The binder covers a surface made mostly of beta strands on its target, a bacterial DUF1934 family protein. Hydrophobic side chains lie among polar and charged ones there, and several loops add to the site. The binder is a helical minibinder of 73 residues. All structures and binding outcomes described here are computed predictions, and none comes from an experiment.

Target sequence: MENNVNIQTKQVVKQHGNKEKFSHSTQGSWQKRNAEFIRYNEQIDEAQVQVTVKIEDSGVKIIRKGDIKMNLHFVEGEDTITLYEITGGRIPLTVRTHSIIQFVTADGGKLKVHYDLIQDEEKMGTYQYEIIYKEIAK

Starting binder sequence: MSEEERKFLILYLLFAAIFAPQFKSLTPEQKEELKEKMREVFKKKNFDLDNPEDLRKFRNLFVEIMIEIRKRQ

In silico complex, binder last:
């Protein structure tokens, strides 16, 4: 059953000798079955993007679809390759996952992922991604 | 729209999505400044989308300019 949730995302980004913190709030849906699905919409410049965070025992996927197709796949302690497709080419990214931590309660949860992004064998940065989701009271 | 502008916009949006947290923290005015600066670099450098080194250069400039713009508040 899908429930409406308040969503807060928090990110710590270390790249190019700089450390920055970001926080964003939105609303979306939460569904718990064999896996958890957290869904919300996002606008990136003029692109309309539907985001799905899929959480399962084997790992976490952050799936963007719509005007841009982009998937991040996190498997604790492993590297995964994501292909970003554009007209005329593909951009492979490696996601190196250091840790995945999740806490779930009756009315929400919290997911925290610590990872590197690598493009063309060069580390682009180190990231901590946190998503906090809580059911909106009736 | 020209083919060159189309290639630029696709690449720009891709990196905006890759760096979504940083990009989303920019004001509309800051996003326009980033876009114009990246457009100028793209046209001047004639980036080859199939060349990993050109993608890396575009990426690095994208991040560096975002950081610079945020620091000027």
């Amino acid at each position: 059953m899908e429930n409406n949730v308040n969503i807060q995302t928090k990110q710590v980004v270390k790249q190019h000798g700089n450390k920055e913190k970001f926080s964003h709030s939105t609303q979306g849906s939460w569904q718990k079955r064999n896996a958890e699905f957290i869904r919300y919409n996002e606008q990136i410049d003029e692109a309309q993007v539907q985001v799905t965070v899929k959480i399962e025992d084997s790992g976490v996927k952050i799936i963007r679809k719509g005007d841009i197709k982009m998937n991040l796949h996190f498997v604790e302690g492993e590297d995964t390759i994501t292909l970003y497709e554009i007209t005329g080419g593909r951009i492979p990214l490696t996601v190196r996952t250091h840790s995945i931590i999740q806490f779930v309660t009756a009315d929400g949860g919290k997911l925290k992922v610590h990872y590197d992004l690598i493009q063309d064998e060069e580390k682009m940065g180190t990231y901590q991604y946190e998503i906090i989701y809580k059911e909106i009271a009736k | 729209m020209s083919e060159e502008e189309r290639k630029f916009l696709i690449l720009y949006l891709l990196f905006a999505a890759i760096f979504a947290p940083q990009f989303k923290s920019l004001t509309p005015e800051q996003k326009e400044e980033l876009k114009e600066k990246m457009r100028e670099v793209f046209k001047k450098k004639n980036f080859d989308l199939d060349n990993p080194e050109d993608l890396r250069k575009f990426r690095n400039l994208f991040v560096e300019i975002m950081i610079e713009i945020r620091k000027r508040q």

At the start, binder helix 1 lies against target I68, M70, Y84 and I86, helix 2 against target F22 and its surroundings, and helix 4 against target H16, Q119 and E122. Every mutation is in the binder. Each mutant is made from and compared with the reference, the best design up to that point.

What does R to T at position 59, in helix 4, do?

Result: It is predicted to improve binding, and this mutant becomes the reference. T59 gives up arginine's salt bridge with target E122 and its hydrogen bond to the target Q119 backbone. It still touches target M124 and hydrogen bonds to Q119, and now also rests against Q119, suggesting that a compact polar side chain fits well here.

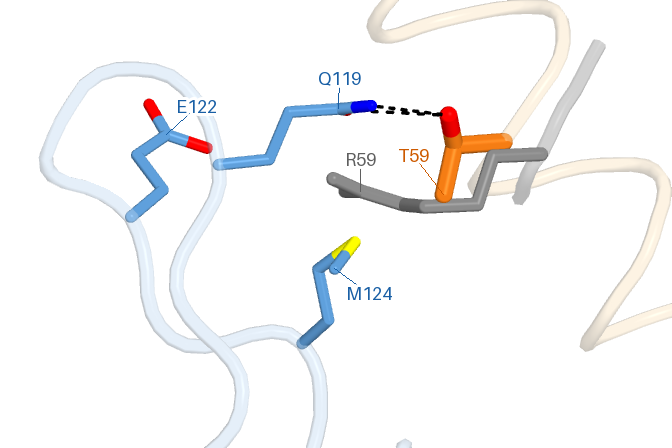
R to T at position 59 beside target Q119, E122 and M124, with the old side chain gray, the new one orange and target residues blue. Here and below, any dashes link polar atoms that lie close in one sampled model; a bond that most other predictions lack is treated as absent in the text.

How does the binder fare with F to L at position 19 and S to A at position 25?

Result: The mutant ranks lower and is dropped. Residue 19, in the loop after helix 1, still meets target M124, and residue 25 in helix 2 still meets target F22. These similar contacts do not explain the decline.

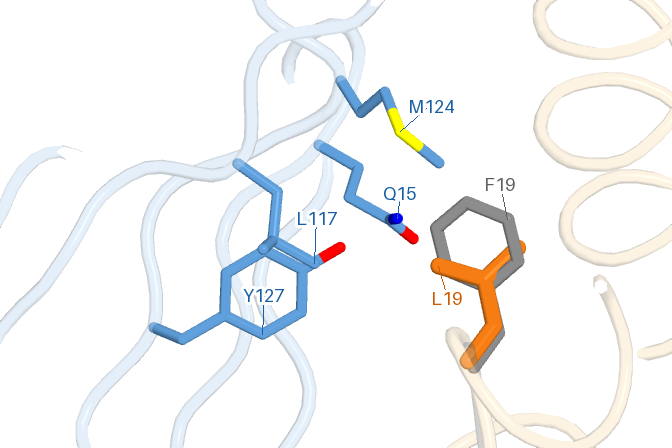
F to L at position 19, near target Q15, L117, M124 and Y127.

What follows from L to F at position 14 and A to F at position 16, both in helix 1?

Result: The pair is predicted to destabilize the complex greatly. F14 keeps target Y84 but trades M70 for I91, while F16 presses on target I44 and I68, where alanine only grazed I44. Binder K35 loses its salt bridge with target D45. Two added rings may crowd the helix, though neither can be blamed alone.

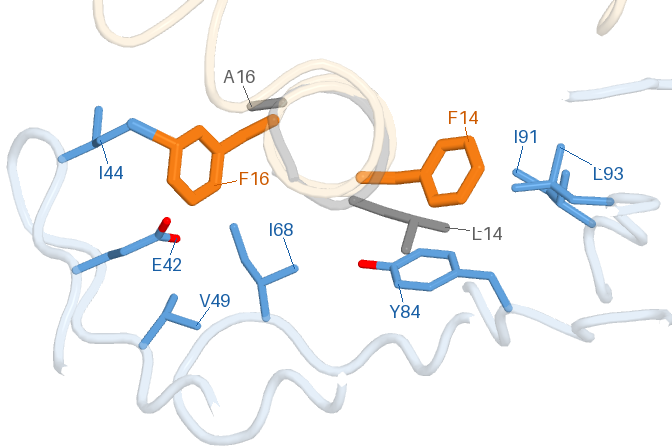
L to F at position 14 and A to F at position 16, with target I44, I68, Y84 and I91.

What about L to W at position 14 with Q to L at position 22?

Result: These mutations are predicted to impair binding. W14 adds contacts with target T82 and L93, but the binder shifts on the surface. In helix 2, L22 loses glutamine's contact with target V13 and cannot make its hydrogen bond to target Q15. Either the bulky ring or the missing polar group could be responsible.

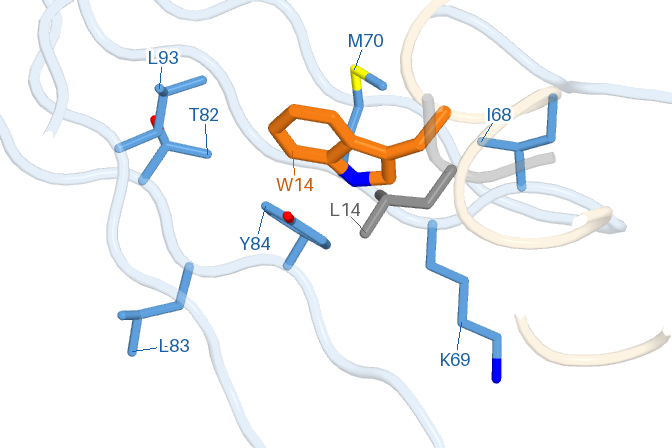
L to W at position 14, among target M70, T82, Y84 and L93.

How do I to Y at position 18 and R to K at position 56 affect the design?

Result: It ranks about the same, so the reference stays. In helix 1, Y18 retains target L93 and adds M70, L72 and Y84. In helix 4, K56 preserves the positive charge and the salt bridges with target D120 and E122. The wider contact brings no net gain in this pairing.

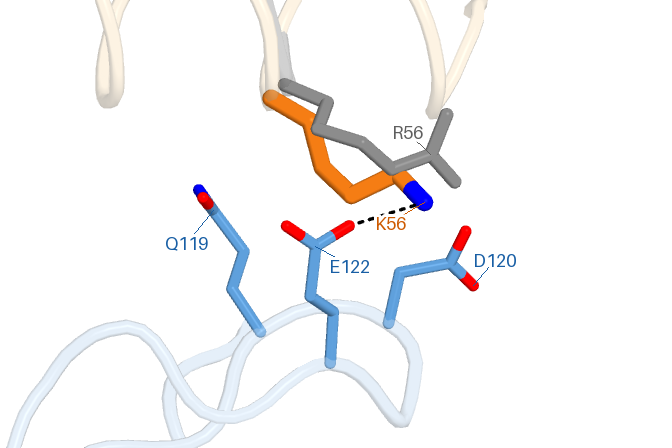
R to K at position 56, facing target Q119, D120 and E122.

What happens with F to K at position 19 and A to E at position 20?

Result: Binding is predicted to be severely impaired. K19 exchanges contact with target M124 for a hydrogen bond to target Y127. E20, at the start of helix 2, hydrogen bonds to target Q11 but sits near the negative target E42. Repulsion and the cost of taking charges out of water may outweigh the new bonds.

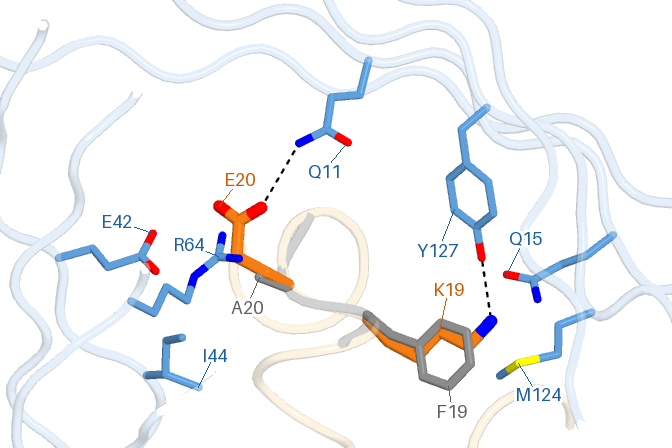
F to K at position 19 and A to E at position 20, with target Q11, E42, M124 and Y127.

Where does a mutant with I to A at position 10 and F to M at position 23 rank?

Result: It ranks about level with the reference and is not kept. A10 in helix 1 still reaches target I86. M23 in helix 2 only brushes target I44, whereas phenylalanine lay against both I44 and D45. Neither original side chain appears essential, although new contacts elsewhere may compensate.

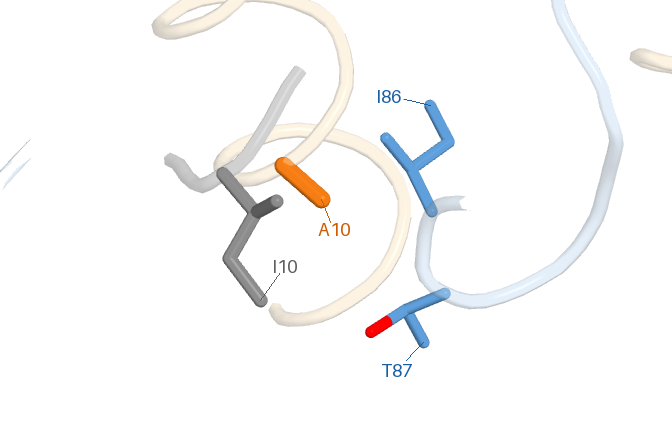
I to A at position 10, next to target I86 and T87.

What is the effect of F to R at position 19 alone?

Result: It is predicted to destabilize the complex strongly. Phenylalanine rests on target M124, while arginine makes only glancing contact with target Q15 and M124. A flexible, charged side chain seems a poor substitute for the ring in this partly hydrophobic spot.

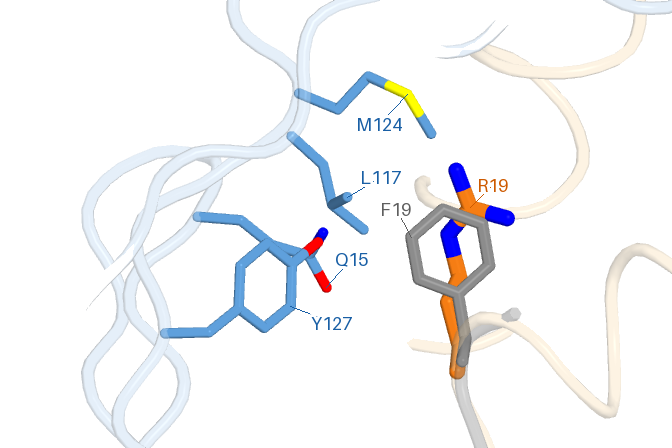
F to R at position 19, near target Q15, L117, M124 and Y127.

How does L to Y at position 14 work out with V to I at position 63?

Result: The mutant ranks higher and becomes the reference. Y14 keeps target Y84, exchanges M70 for I86 and I91, and hydrogen bonds to the target K69 backbone. In helix 4, I63 meets target Q15 and H16 as valine did. The new bond or the slightly fuller side chain at 63 may help, but their effects are not separated.

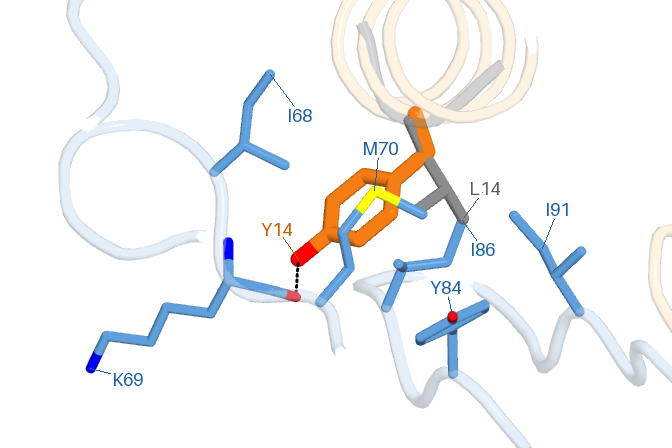
L to Y at position 14, with target K69, Y84, I86 and I91.

What comes of Y to L at position 14 together with P to M at position 21?

Result: The pair is predicted to stabilize the complex, and both mutations join T59 and I63 in the reference. L14 gives up the hydrogen bond and returns to target M70 and Y84. In helix 2, M21 keeps proline's contacts with target Q11 and F22, extends to T9, K10, S23 and H24, and forms a backbone hydrogen bond to H24. This reach across the strands is a plausible source of the gain, though M21 is not tested alone.

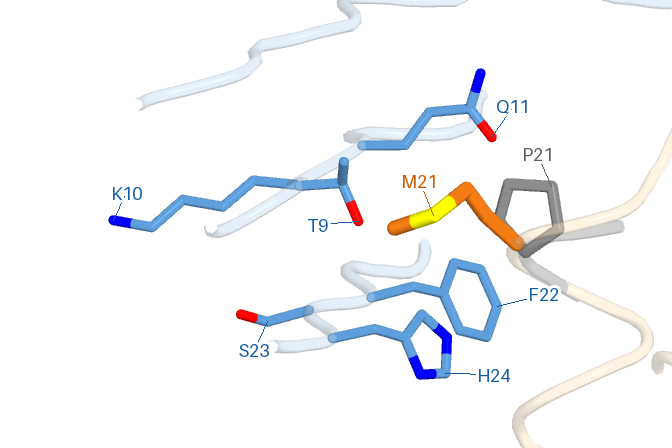
P to M at position 21, against target T9, K10, Q11, F22, S23 and H24.

What do F to V at position 15 and P to R at position 52 do?

Result: Predicted binding is essentially unchanged, and neither is kept. F15 in helix 1 only skims target I91 and Q119, so valine has little contact to lose. R52 in helix 4 settles against target D120, which proline scarcely reached, without an evident benefit.

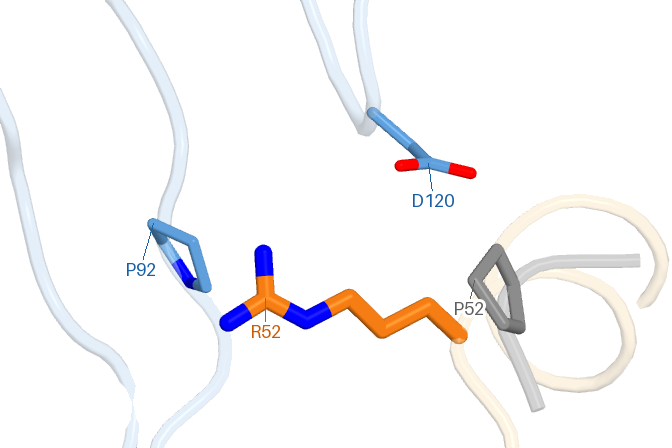
P to R at position 52, beside target P92 and D120.

How does the complex respond to F to I at position 19 and I to L at position 67?

Result: The mutant ranks far lower. In the reference, binder F19 lightly touches target Q15, L117, M124 and Y127, and I67 in helix 4 lies on target N18. The mutant cannot be placed reliably on the target, so its contacts offer no explanation.

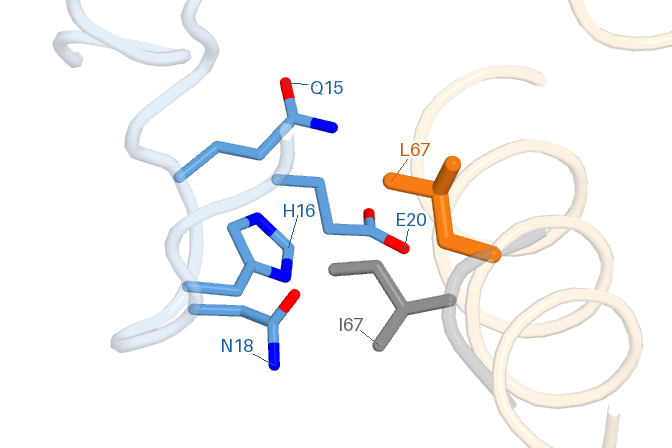
I to L at position 67 near target Q15, H16, N18 and E20, with the mutant laid onto the reference's pose.

What changes with K to Q at position 7 and L to Q at position 55?

Result: The ranking hardly moves, and the reference stands. Q7 in helix 1 hydrogen bonds to the backbone of target T87, which lysine leaned on. Q55 in helix 4 keeps target I91, loses Q119 and bonds to the R90 backbone. Such bonds may do little more than replace bonds to water.

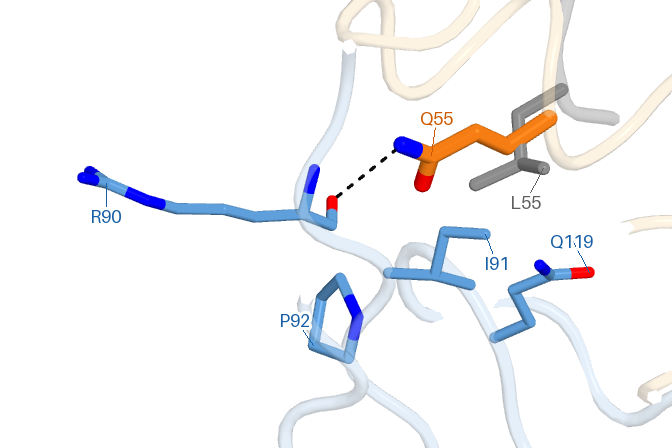
L to Q at position 55, with target R90, I91, P92 and Q119.

How does L to R at position 13, in helix 1, fare?

Result: Predicted stability stays about the same, so the mutation is left out. R13 keeps leucine's contact with target I68 and adds salt bridges with target D45 and E46. The charges are complementary, but the cost of desolvating and ordering them may cancel the attraction.

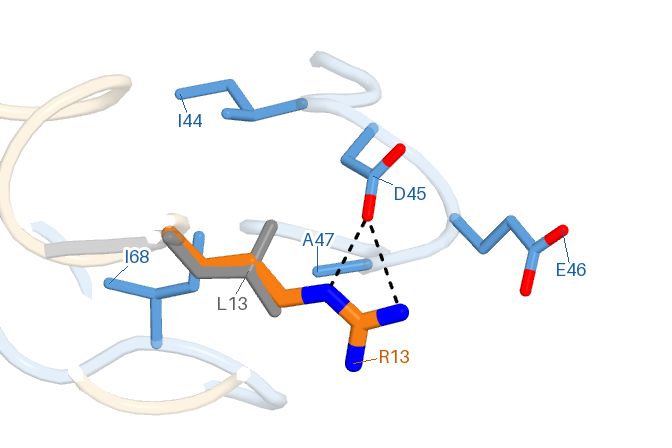
L to R at position 13, near target D45, E46 and I68.

What does F to I at position 19 do by itself?

Result: It is predicted to impair binding severely. Again no reliable placement emerges, so this mutation is sufficient without any change at position 67. The light contacts of F19 do not account for so large an effect, but its flat aromatic shape appears to supply something that hydrophobicity alone does not.

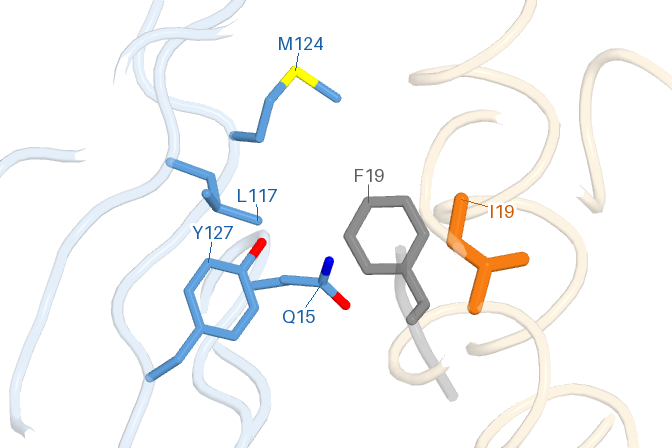
F to I at position 19, with target Q15, L117, M124 and Y127.

What happens when helix 1 carries L to A at position 13 and A to I at position 17?

Result: The pair is predicted to destabilize the complex. A13 nearly loses touch with target I68. I17 also leaves I68, keeping target M70 and meeting I44 and R64, while binder I18 loses target L93. Reduced cover of I68 or crowding by the branched side chain could explain the loss.

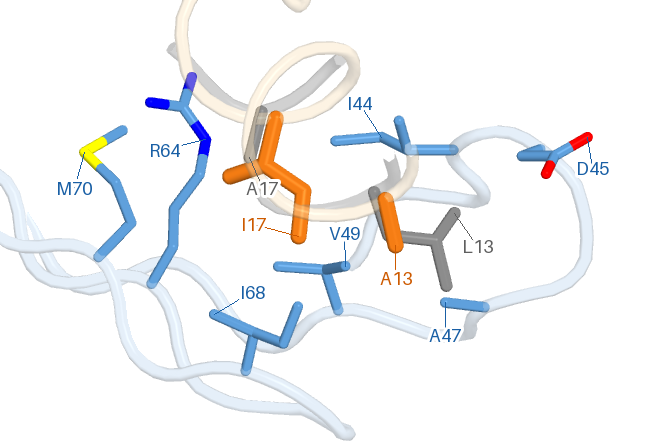
L to A at position 13 and A to I at position 17, with target I44, R64, I68 and M70.

How do L to R at position 14 and M to V at position 21 compare with the reference?

Result: This mutant ranks lower and is dropped. R14 keeps target Y84 and hydrogen bonds to the target E85 backbone, but loses M70. V21 retains target Q11, F22 and H24, including the backbone hydrogen bond, yet no longer reaches T9, K10 or S23. Lost packing at either position may be the cause.

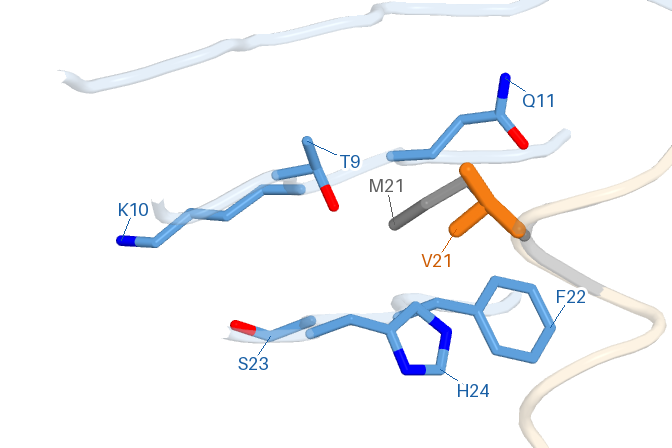
M to V at position 21, against target T9, K10, Q11, F22, S23 and H24.

The best design overall carries R to T at position 59, V to I at position 63 and P to M at position 21. It ranks far higher than the start, and its interface is predicted with confidence.

Final binder sequence: MSEEERKFLILYLLFAAIFAMQFKSLTPEQKEELKEKMREVFKKKNFDLDNPEDLRKFTNLFIEIMIEIRKRQ

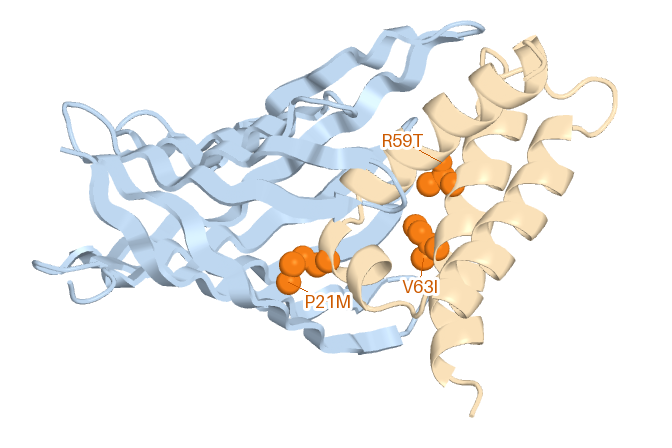
The whole final complex, with the target pale blue, the binder pale orange and the side chains that differ from the start as orange spheres.

For this target, the predictions favor a hydrophobic face on helix 1, with binder L13, L14, a small A17 and I18 covering target I68, M70, Y84 and L93. Tyrosine at 14 or 18 is accommodated in the pairings tried, as is arginine alone at 13. The clearest preference is for phenylalanine at binder position 19, despite its modest contacts. In helix 2, the favored design spreads a long, flexible M21 across the strands around target Q11 and F22, and keeps a polar Q22 bonded to target Q15. In helix 4, it places a compact, polar T59 at target Q119, a branched hydrophobic I63 at target Q15 and H16, and a positive residue 56 beside target D120 and E122.

The predictions argue against charged or aliphatic replacements for binder F19. With less certainty, because these mutations come in pairs, they also disfavor bulk at binder positions 16 and 17 and a negative charge at position 20 near target E42. Added salt bridges and hydrogen bonds do not in themselves ensure better predicted binding.